Fitting a nanobody to the helices of an Hpt domain

The helical face of this Hpt domain-containing protein from Pararhodobacter zhoushanensis poses a problem of mixed chemistry. Greasy side chains lie close to acids, amides and histidines, so a binder has to cover hydrocarbon without leaving nearby polar groups stripped of water and short of partners. Every structure and binding effect described here comes from computation, with nothing measured.

The target: MIDWEHVNQLRTDVGDGFDDIVEVFLQEVSDRLARVDVDADLQTLAADLHFLKGAALNLGFQDFAERCARGEDSAMAGRRGEVTLSELIQSFEDTRAAFVSGLSRQAA

The starting nanobody (VHH): QVQLVESGGGLVQPGRSLRLSCAASGYTDGSIIMAWYRQAPGKQRELVASISYSGYTYYADSVKGRFTISRDNGKNTVYLQMNSLKPEDTAVYYCNVILQNYWGQGTQVTVSS

In silico complex, binder last:
Amino acid sequence: MIDWEHVNQLRTDVGDGFDDIVEVFLQEVSDRLARVDVDADLQTLAADLHFLKGAALNLGFQDFAERCARGEDSAMAGRRGEVTLSELIQSFEDTRAAFVSGLSRQAA
Amino acid sequence: QVQLVESGGGLVQPGRSLRLSCAASGYTDGSIIMAWYRQAPGKQRELVASISYSGYTYYADSVKGRFTISRDNGKNTVYLQMNSLKPEDTAVYYCNVILQNYWGQGTQVTVSS
């Protein structure tokens, strides 16, 4: 789920260039997600998931943020096997697609 | 909790340069994009430039080719090199963490003969 009220406030705050800034932001998240290694030390894994959680909340990507938060908690508890990277990637890509489509509808 | 402190503003003649700095403390991992905004008297605040953690940049059309944004992640500092300054660049310049709504107090830049 995407918090569109939050997104619309961000559009107002950022102004011109919002679409470019959002594209850069999504690229940063995608790049970090692509580098997550579930076999890294647990602190590194938790830190990456923490970063992704924060980024997701900034864009109002609530479902993706919750998945990142659960993954972070699992990593901090030593339960790396509960972190399913393919599900995180799918959640992000589904959310990104819905977000981009929704931006077009909000602008129309 | 992030605190932002801008510096480097001042009074300069047209055609001259200034370098602004923004030091961040309490930096969080979610501070992906840092930006400079400016607000002239009686005008709305506008985005000037931004830079991502990995170095992707954006510039407003009015400053392209004249301003350069950079960041030093090791010092939690972002810079704005402003060359070929024009009177139209006169404003309070604010540092901001985009999408986290953290703002500095601003630094005045005045370009006048």
């Amino acid at each position: 789920m995407i918090d569109w009220e939050h997104v619309n406030q961000l559009r107002t705050d950022v102004g011109d260039g919002f679409d470019d800034i959002v594209e850069v932001f999504l690229q940063e998240v995608s790049d970090r997600l692509a580098r997550v290694d579930v076999d890294a030390d647990l602190q590194t894994l938790a830190a990456d998931l923490h970063f992704l959680k924060g980024a997701a909340l900034n864009l109002g990507f609530q479902d993706f943020a919750e998945r990142c938060a659960r993954g972070e908690d699992s990593a901090m508890a030593g339960r790396r096997g509960e972190v399913t990277l393919s599900e995180l990637i799918q959640s992000f890509e589904d959310t990104r697609a819905a977000f981009v489509s929704g931006l077009s509808r909000q602008a129309a | 909790q992030v605190q932002l402190v801008e510096s480097g503003g001042g009074l300069v003649q047209p055609g001259r340069s200034l370098r602004l700095s923004c030091a961040a403390s309490g930096y969080t991992d979610g501070s992906i994009i840092m930006a400079w905004y400016r607000q002239a008297p009686g005008k709305q605040r506008e985005l000037v430039a931004s830079i991502s953690y990995s170095g992707y940049t954006y510039y407003a059309d009015s400053v392209k080719g004249r301003f350069t944004i950079s960041r030093d992640n090791g010092k939690n500092t972002v810079y704005l090199q402003m060359n070929s300054l024009k009177p139209e660049d006169t404003a309070v310049y604010y540092c901001n963490v985009i999408l986290q709504n953290y703002w500095g107090q601003g630094t005045q830049v005045t370009v006048s003969s």

Numbering runs sequentially along each chain, without an antibody scheme. Each candidate makes substitutions in the incumbent, the best binder design so far, and is compared with it.

1. Is I33M beneficial, detrimental or neutral? Prediction: neutral. The binder's Ile33, in CDR1, rests against the target's Ile21, Val24 and Phe25, and methionine reaches the same residues. This greasy patch seems to accept a flexible hydrophobic chain about as readily as a branched one. Ile33 stays.

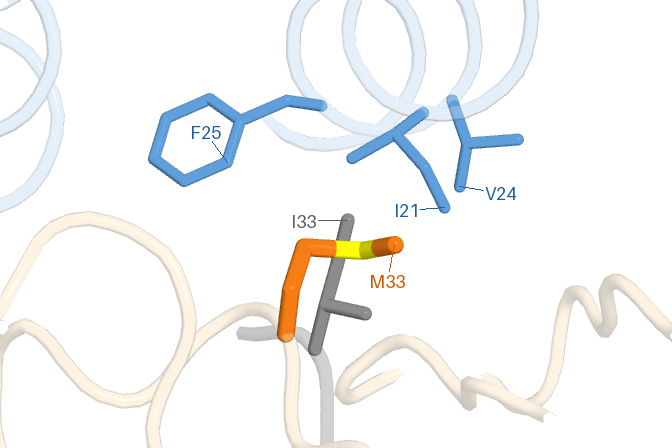
I33M beside target Ile21, Val24 and Phe25, with the old side chain in gray, the new one in orange and target residues in blue. These views use one predicted model apiece and draw its polar contacts as dashes; only those that persist from model to model count as bonds in the text.

2. How is binding affected by D29W, S54R and Y56M together? Prediction: negatively. In the incumbent, CDR1's Asp29 touches target His50, while in CDR2 Ser54 hydrogen-bonds to target Glu28 and Tyr56 covers target Val24 and Gln27. The candidate cannot be placed reliably, so its new contacts are unknown and no single substitution can be blamed. All are dropped.

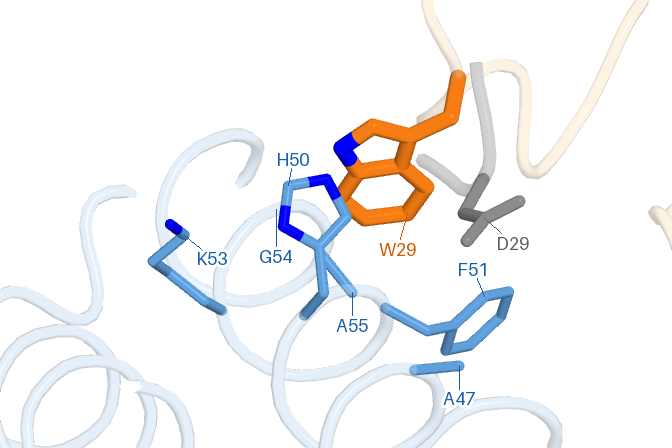
D29W with target His50, Phe51 and their neighbors.

3. Is the variant with D29G and Y53D worth pursuing? Prediction: not for binding, which is about unchanged. Glycine gives up most of the binder's contact between position 29 and target His50. In CDR2, Tyr53 only grazes the target's Glu28 and Arg32; aspartate forms a salt bridge with the arginine but brings negative charge near the glutamate. Those effects may cancel, and the incumbent stands.

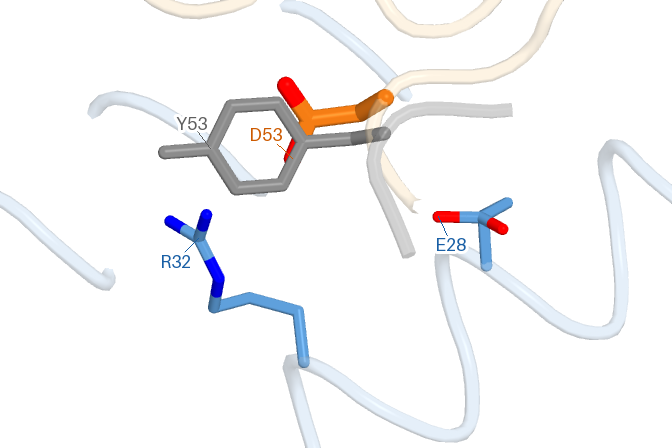
Y53D near target Glu28 and Arg32.

4. Thinking about Y56H for the binder: worth it? Prediction: not for binding; no real change is expected. The smaller ring keeps target Val24 but lets go of Gln27, and the binder's Ile32 and Ile33 lose contact with target Ala55 and Val24, respectively. These losses apparently cost little in this design. Tyr56 remains.

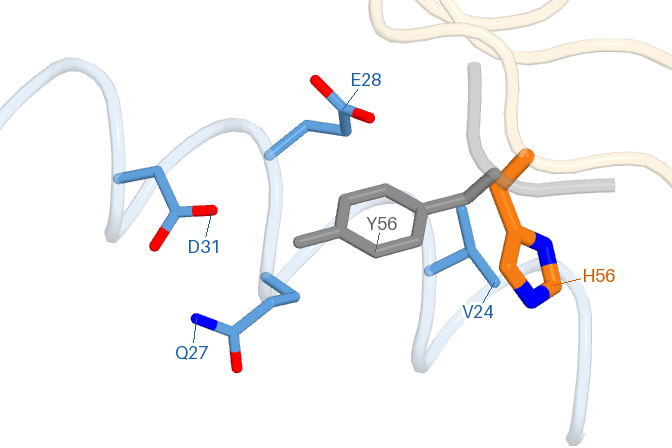
Y56H with target Val24, Gln27, Glu28 and Asp31.

5. True or false: Y53D, S54N and L99N together strengthen binding. Prediction: true, binding improves. In CDR3, Leu99 lies against the target's Leu10, Phe25 and Leu59. Asparagine keeps Leu10 and hydrogen-bonds to the target's His6 and the backbone of its Asn58, while its own backbone bonds to target Asp13. The binder's Asn54 preserves serine's bonds to target Glu28 and fits more snugly, and Asp53 meets target Phe51, though still near the like-charged Glu28. Elsewhere, binder Tyr37 and Tyr56 gain hydrogen bonds to target Asp13 and Asp31, while Gly30 and Gln100 release target Asn58. The richer polar network plausibly helps, but the credit cannot be divided. This candidate becomes the incumbent.

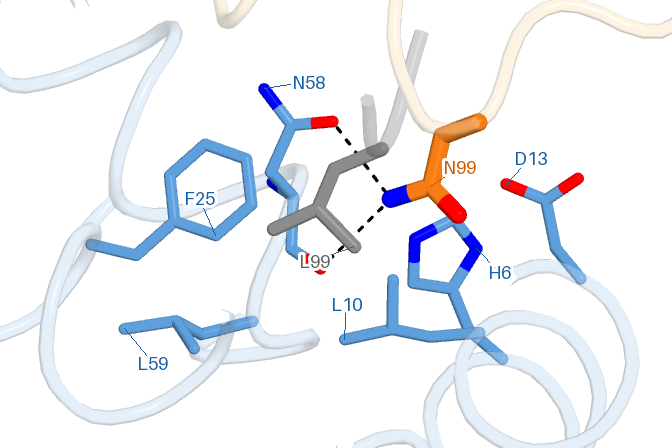
L99N among target His6, Leu10, Asp13, Phe25, Asn58 and Leu59.

6. Which label fits Y27F, S52I and N101Y: beneficial, detrimental or neutral? Prediction: strongly detrimental. The binder's Tyr27 (CDR1) and Asn101 (CDR3) have no lasting hold on the target, whereas Ser52 (CDR2) hydrogen-bonds to target Glu28, which isoleucine's side chain cannot do. That makes S52I the natural suspect, though it is not isolated and no dependable arrangement of the complex emerges. None is kept.

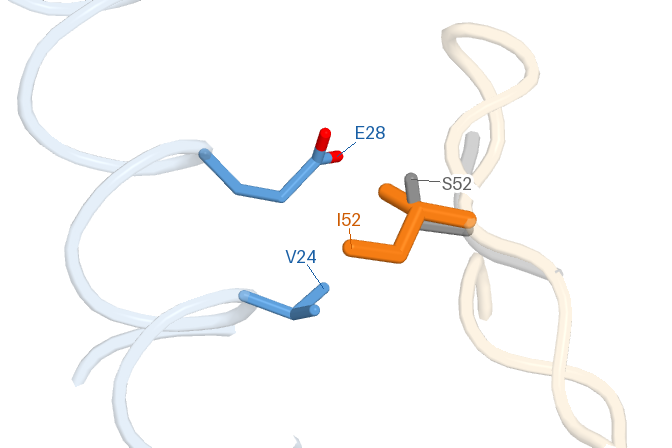
S52I overlaid on the earlier design's pose, with target Val24 and Glu28.

7. What does I98E do to binding? Prediction: it weakens it greatly. The binder's Ile98, in CDR3, nestles against target Val14 and Phe25. The model finds no convincing placement for the glutamate variant, probably because a charge is costly to bury among such nonpolar neighbors. Ile98 is retained.

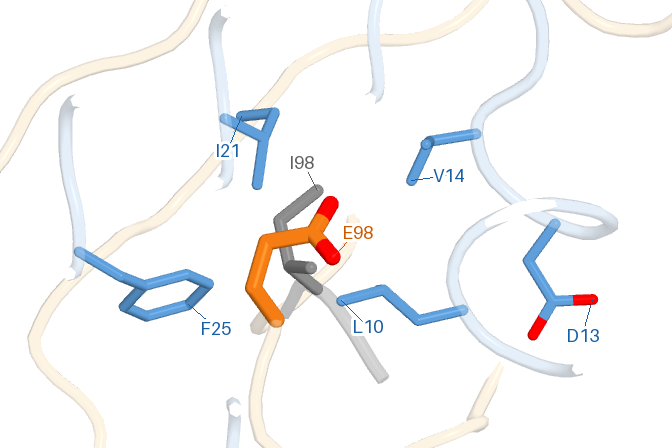
I98E among target Leu10, Asp13, Val14, Ile21 and Phe25.

8. Is the S52F variant worth pursuing for binding? Prediction: no, it binds far worse. This time the binder's Ser52 changes alone, trading the hydroxyl that bonds to target Glu28 for a bulky ring. The resulting pose is too uncertain to read. Lost hydrogen bonding, crowding or both could explain the fall, and either would fit the S52I candidate too. Serine stays.

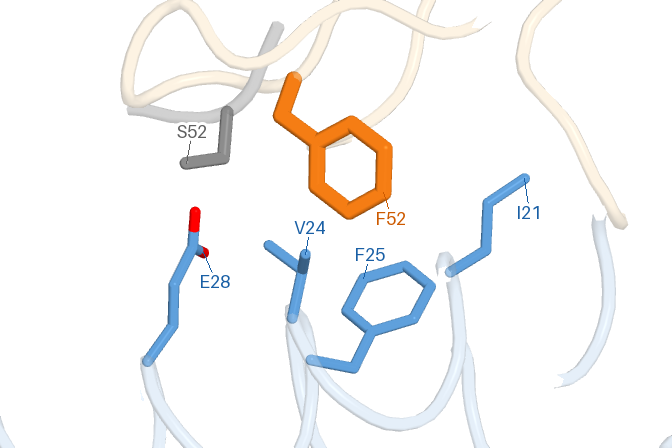
S52F with target Ile21, Val24, Phe25 and Glu28.

9. Would I98T be worth making? Prediction: probably not; binding is expected to fall sharply. Threonine is uncharged and branched like isoleucine, but it offers target Val14 and Phe25 a shorter side chain bearing a hydroxyl. The complex has no trustworthy pose. Charge therefore seems not to be the whole problem at binder position 98, and isoleucine holds its place.

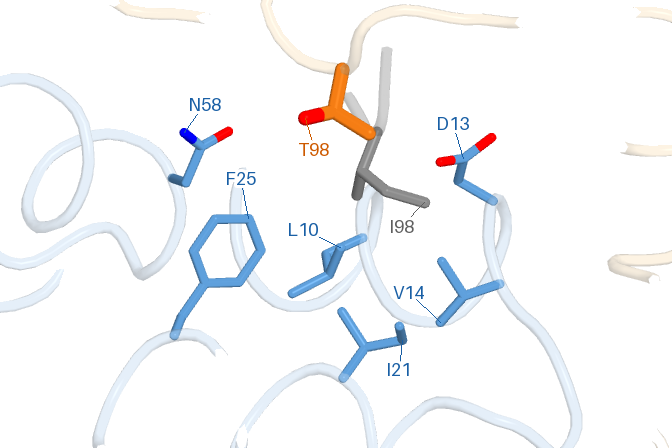
I98T overlaid on the earlier design's pose, with target Val14, Phe25 and surrounding residues.

10. True or false: S50Y strengthens binding to the target. Prediction: false; binding gets weaker. In CDR2, Ser50 just brushes target Ile21. Tyrosine bonds to that residue's backbone and leans on both it and Val24, and the binder's CDR1 gains contacts too. However, binder Tyr37 loses its bond to target Asp13, Leu47 leaves target Ile21, and Asp53 leaves target Phe51. The large ring may shift the interface at a net cost, so Ser50 stays.

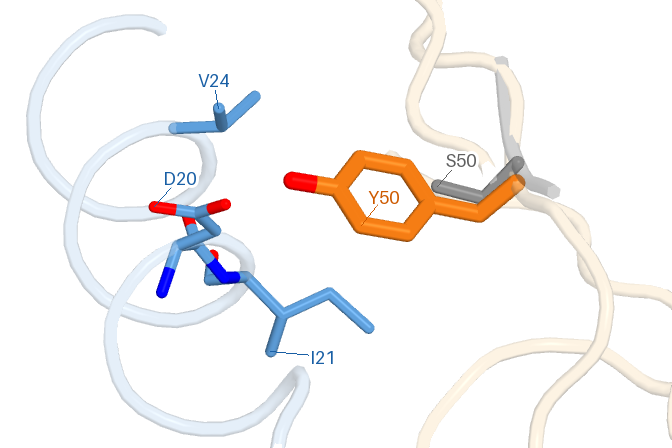
S50Y beside target Asp20, Ile21 and Val24.

11. Beneficial, detrimental or neutral: where does D53Y fall? Prediction: neutral. Restoring the binder's tyrosine keeps the contact with target Phe51 and removes the negative charge near target Glu28. Relieving that repulsion is apparently not enough by itself, and the incumbent keeps Asp53.

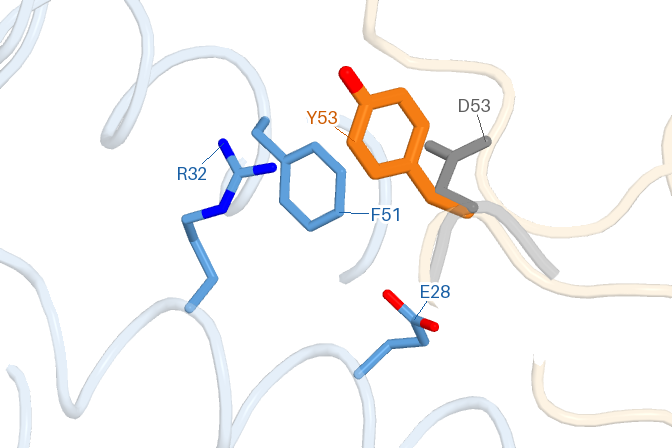
D53Y with target Glu28, Arg32 and Phe51.

12. How do G30D and S31L, both in CDR1, affect binding? Prediction: positively. The binder's Gly30 only skims target His50, Phe51 and Gly54, while aspartate hydrogen-bonds to the histidine. Neither serine nor leucine at binder position 31 engages the target consistently. Binder Ile32 also gains target Gly54, and the backbone of Asp53 bonds to target Glu28. The histidine bond is an appealing explanation, but leucine could be helping to shape the loop. Both substitutions enter the new incumbent.

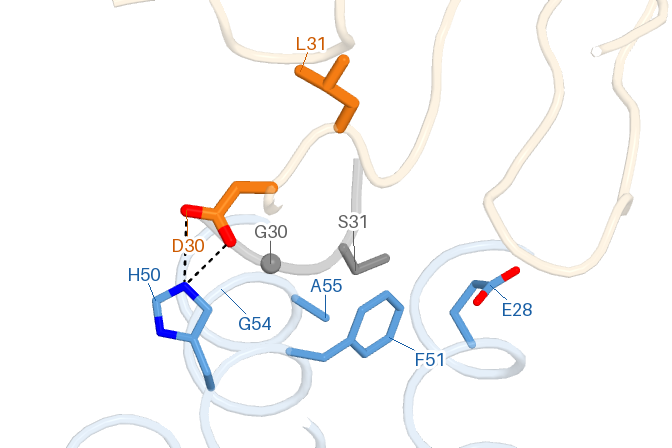
G30D and S31L with target Glu28, His50, Phe51, Gly54 and Ala55.

13. Does the N54L variant merit pursuing? Prediction: no, it binds worse. The binder's Asn54 bonds to target Glu28 through both backbone and side chain. Leucine is similar in size and keeps the backbone bond, but has no amide to offer the carboxylate, which probably accounts for the decline. Binder Ile32 and Ser52 also lose close contact with target Gly54 and Glu28, respectively. Asn54 is kept.

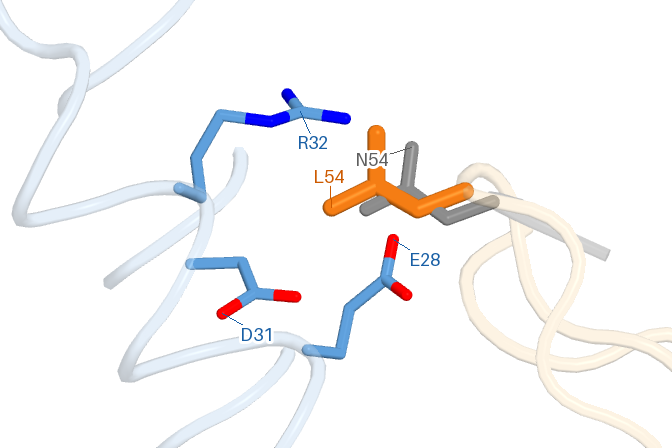
N54L near target Glu28, Asp31 and Arg32.

14. Considering D53I for the binder: worth it? Prediction: probably, yes; a gain in binding is expected. The incumbent's Asp53 has a salt bridge to target Arg32, a backbone bond to Glu28 and a contact with Phe51, but its charge sits close to Glu28. Isoleucine retains only the Phe51 contact. Since tyrosine also removed the charge, with no gain in the previous incumbent, a compact hydrophobic shape may be what matters; the contacts alone do not settle it. Ile53 is carried forward.

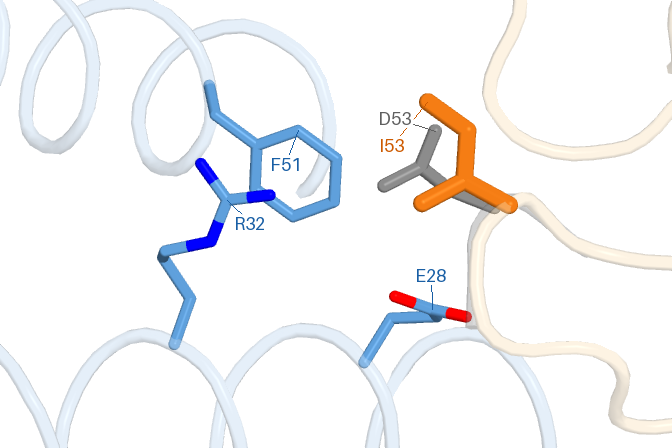
D53I with target Glu28, Arg32 and Phe51.

15. True or false: N54S, Y56S and Y58K in CDR2 strengthen binding. Prediction: false; binding gets much weaker. Ser54 still bonds to target Glu28, but without the backbone bond or asparagine's close fit. The binder's Tyr56 spans target Val24, Gln27, Glu28 and Asp31, hydrogen-bonding to the last, whereas serine hardly reaches Val24. Replacing binder Tyr58, which covers target Gly17 and Asp20, with lysine gives contacts to Asp20 and Val24 and a salt bridge to Glu23. That bridge seems poor compensation for the combined losses, and the incumbent stands.

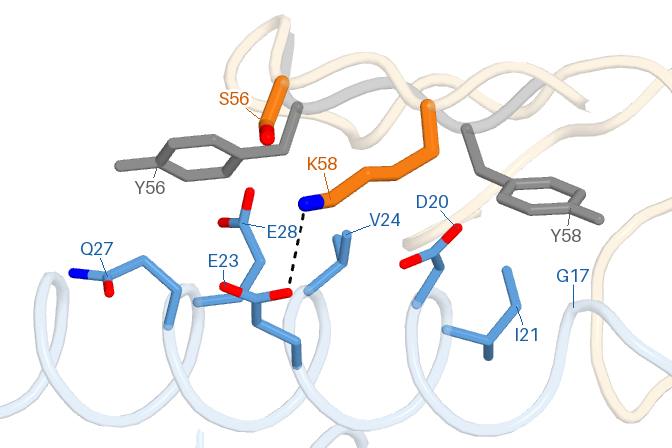
Y58K and Y56S along target Gly17, Asp20, Glu23, Val24, Gln27 and Glu28.

16. Pick one label for I98G: beneficial, detrimental or neutral. Prediction: severely detrimental. Glycine removes the side chain that meets target Val14 and Phe25 and may also loosen CDR3. No reliable complex is found. Taken with glutamate and threonine, this suggests that binder position 98 needs hydrophobic bulk. Ile98 stays.

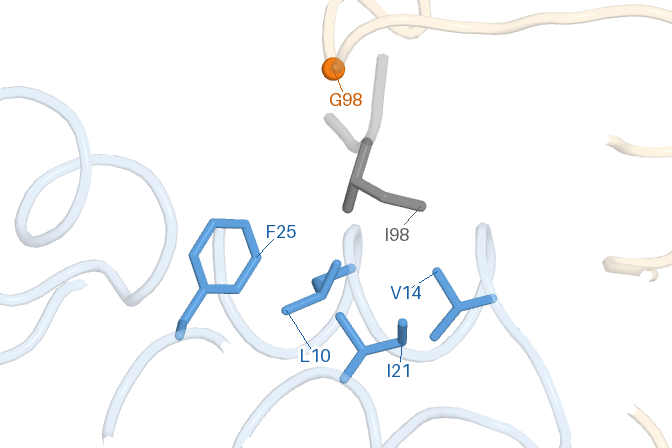
I98G overlaid on the earlier design's pose, with target Leu10, Val14, Ile21 and Phe25.

17. How does binding respond to D29G, N54S and N99L? Prediction: very negatively. The binder's Asp29 now hydrogen-bonds to target His50, and glycine loses that link. Ser54 keeps the bonds to target Glu28 but fits less closely. Leu99 trades contact with target His6 and hydrogen bonds to target Asn58 for nonpolar contact with Leu10 and Phe25. Binder Tyr56 also loses target Asp31. The scattered polar losses probably add up, and the candidate is set aside.

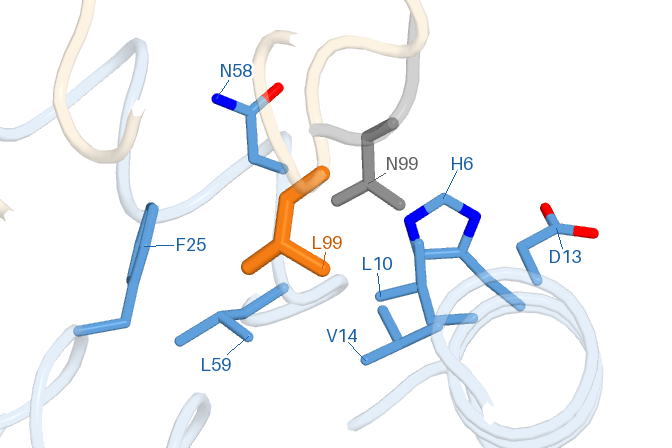
N99L with target His6, Leu10, Phe25, Asn58 and nearby residues.

18. Is a variant pairing Y56V with N99L worth pursuing? Prediction: no, it binds much worse. Of the target residues that Tyr56 covers, valine reaches only Val24. Leu99 settles against target Leu10, Phe25 and Leu59, giving up the bonds to Asn58. A new salt bridge from binder Asp30 to target Arg32 does not rescue it. Both substitutions swap hydrogen bonding for hydrocarbon, and either could be responsible. Neither is adopted.

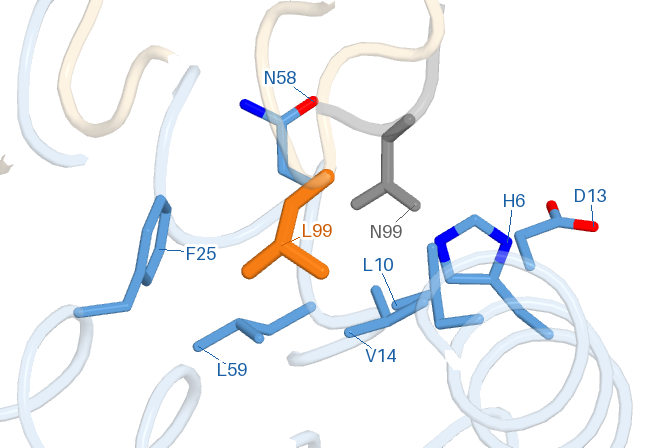
N99L amid target Leu10, Phe25, Asn58, Leu59 and their neighbors.

19. What about N54L with Y56N: worth it? Prediction: probably not; a steep fall in binding is expected. The binder's Leu54 touches target Glu28 and Asp31 but bonds to neither, and Asn56 retains only target Val24. N54L was already unfavorable alone, and losing tyrosine's reach plausibly deepens the damage. The incumbent is unchanged.

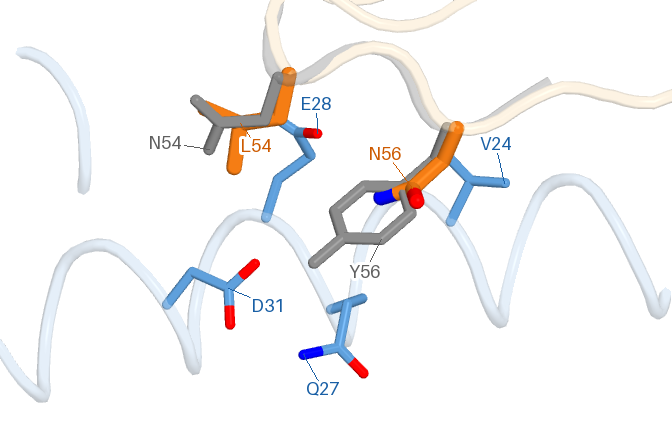
Y56N and N54L with target Val24, Gln27, Glu28 and Asp31.

The best design overall is candidate 14, which differs from the start by G30D, S31L, Y53I, S54N and L99N. It is predicted to bind far better than the starting nanobody, and its interface is modelled with confidence.

Its sequence: QVQLVESGGGLVQPGRSLRLSCAASGYTDDLIIMAWYRQAPGKQRELVASISINGYTYYADSVKGRFTISRDNGKNTVYLQMNSLKPEDTAVYYCNVINQNYWGQGTQVTVSS

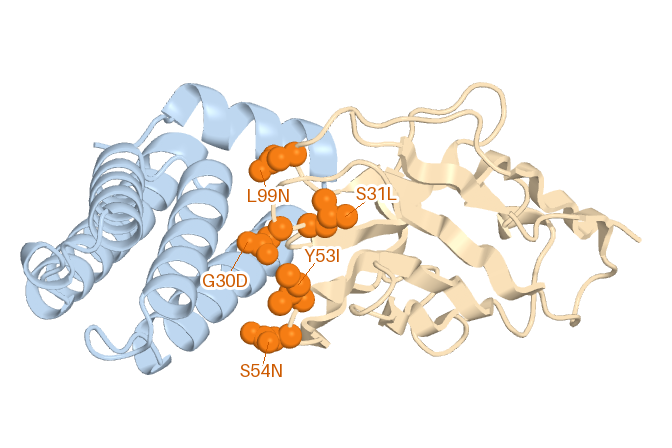
The whole final complex, with the target in pale blue, the binder in pale orange and the side chains that differ from the start as orange spheres.

For this target, the predictions favor a hydrophobic center with well-matched polar groups around it. The binder's Ile98, Ile32 and Ile33 gather around target Phe25, with framework Leu47 covering target Val14 and Ile21. Position 98 appears to need a substantial nonpolar side chain, position 33 tolerates methionine, and isoleucine is preferred to aspartate at 53, beside target Phe51.

Around that center, the models favor small hydrogen-bond donors at binder positions 52 and 54, serine and asparagine, facing target Glu28. They also support Tyr56 reaching target Asp31, Asn99 bonding to target Asn58, and a CDR1 aspartate for target His50, a role Asp29 fills in the final design. That evidence rests on combined substitutions, and histidine was tolerated at 56 in the starting design.

The predictions argue against bulky rings at binder positions 50 and 52, leucine at 54, and charged, polar or absent side chains at 98. They also caution against chasing salt bridges at the expense of existing fit and hydrogen bonds.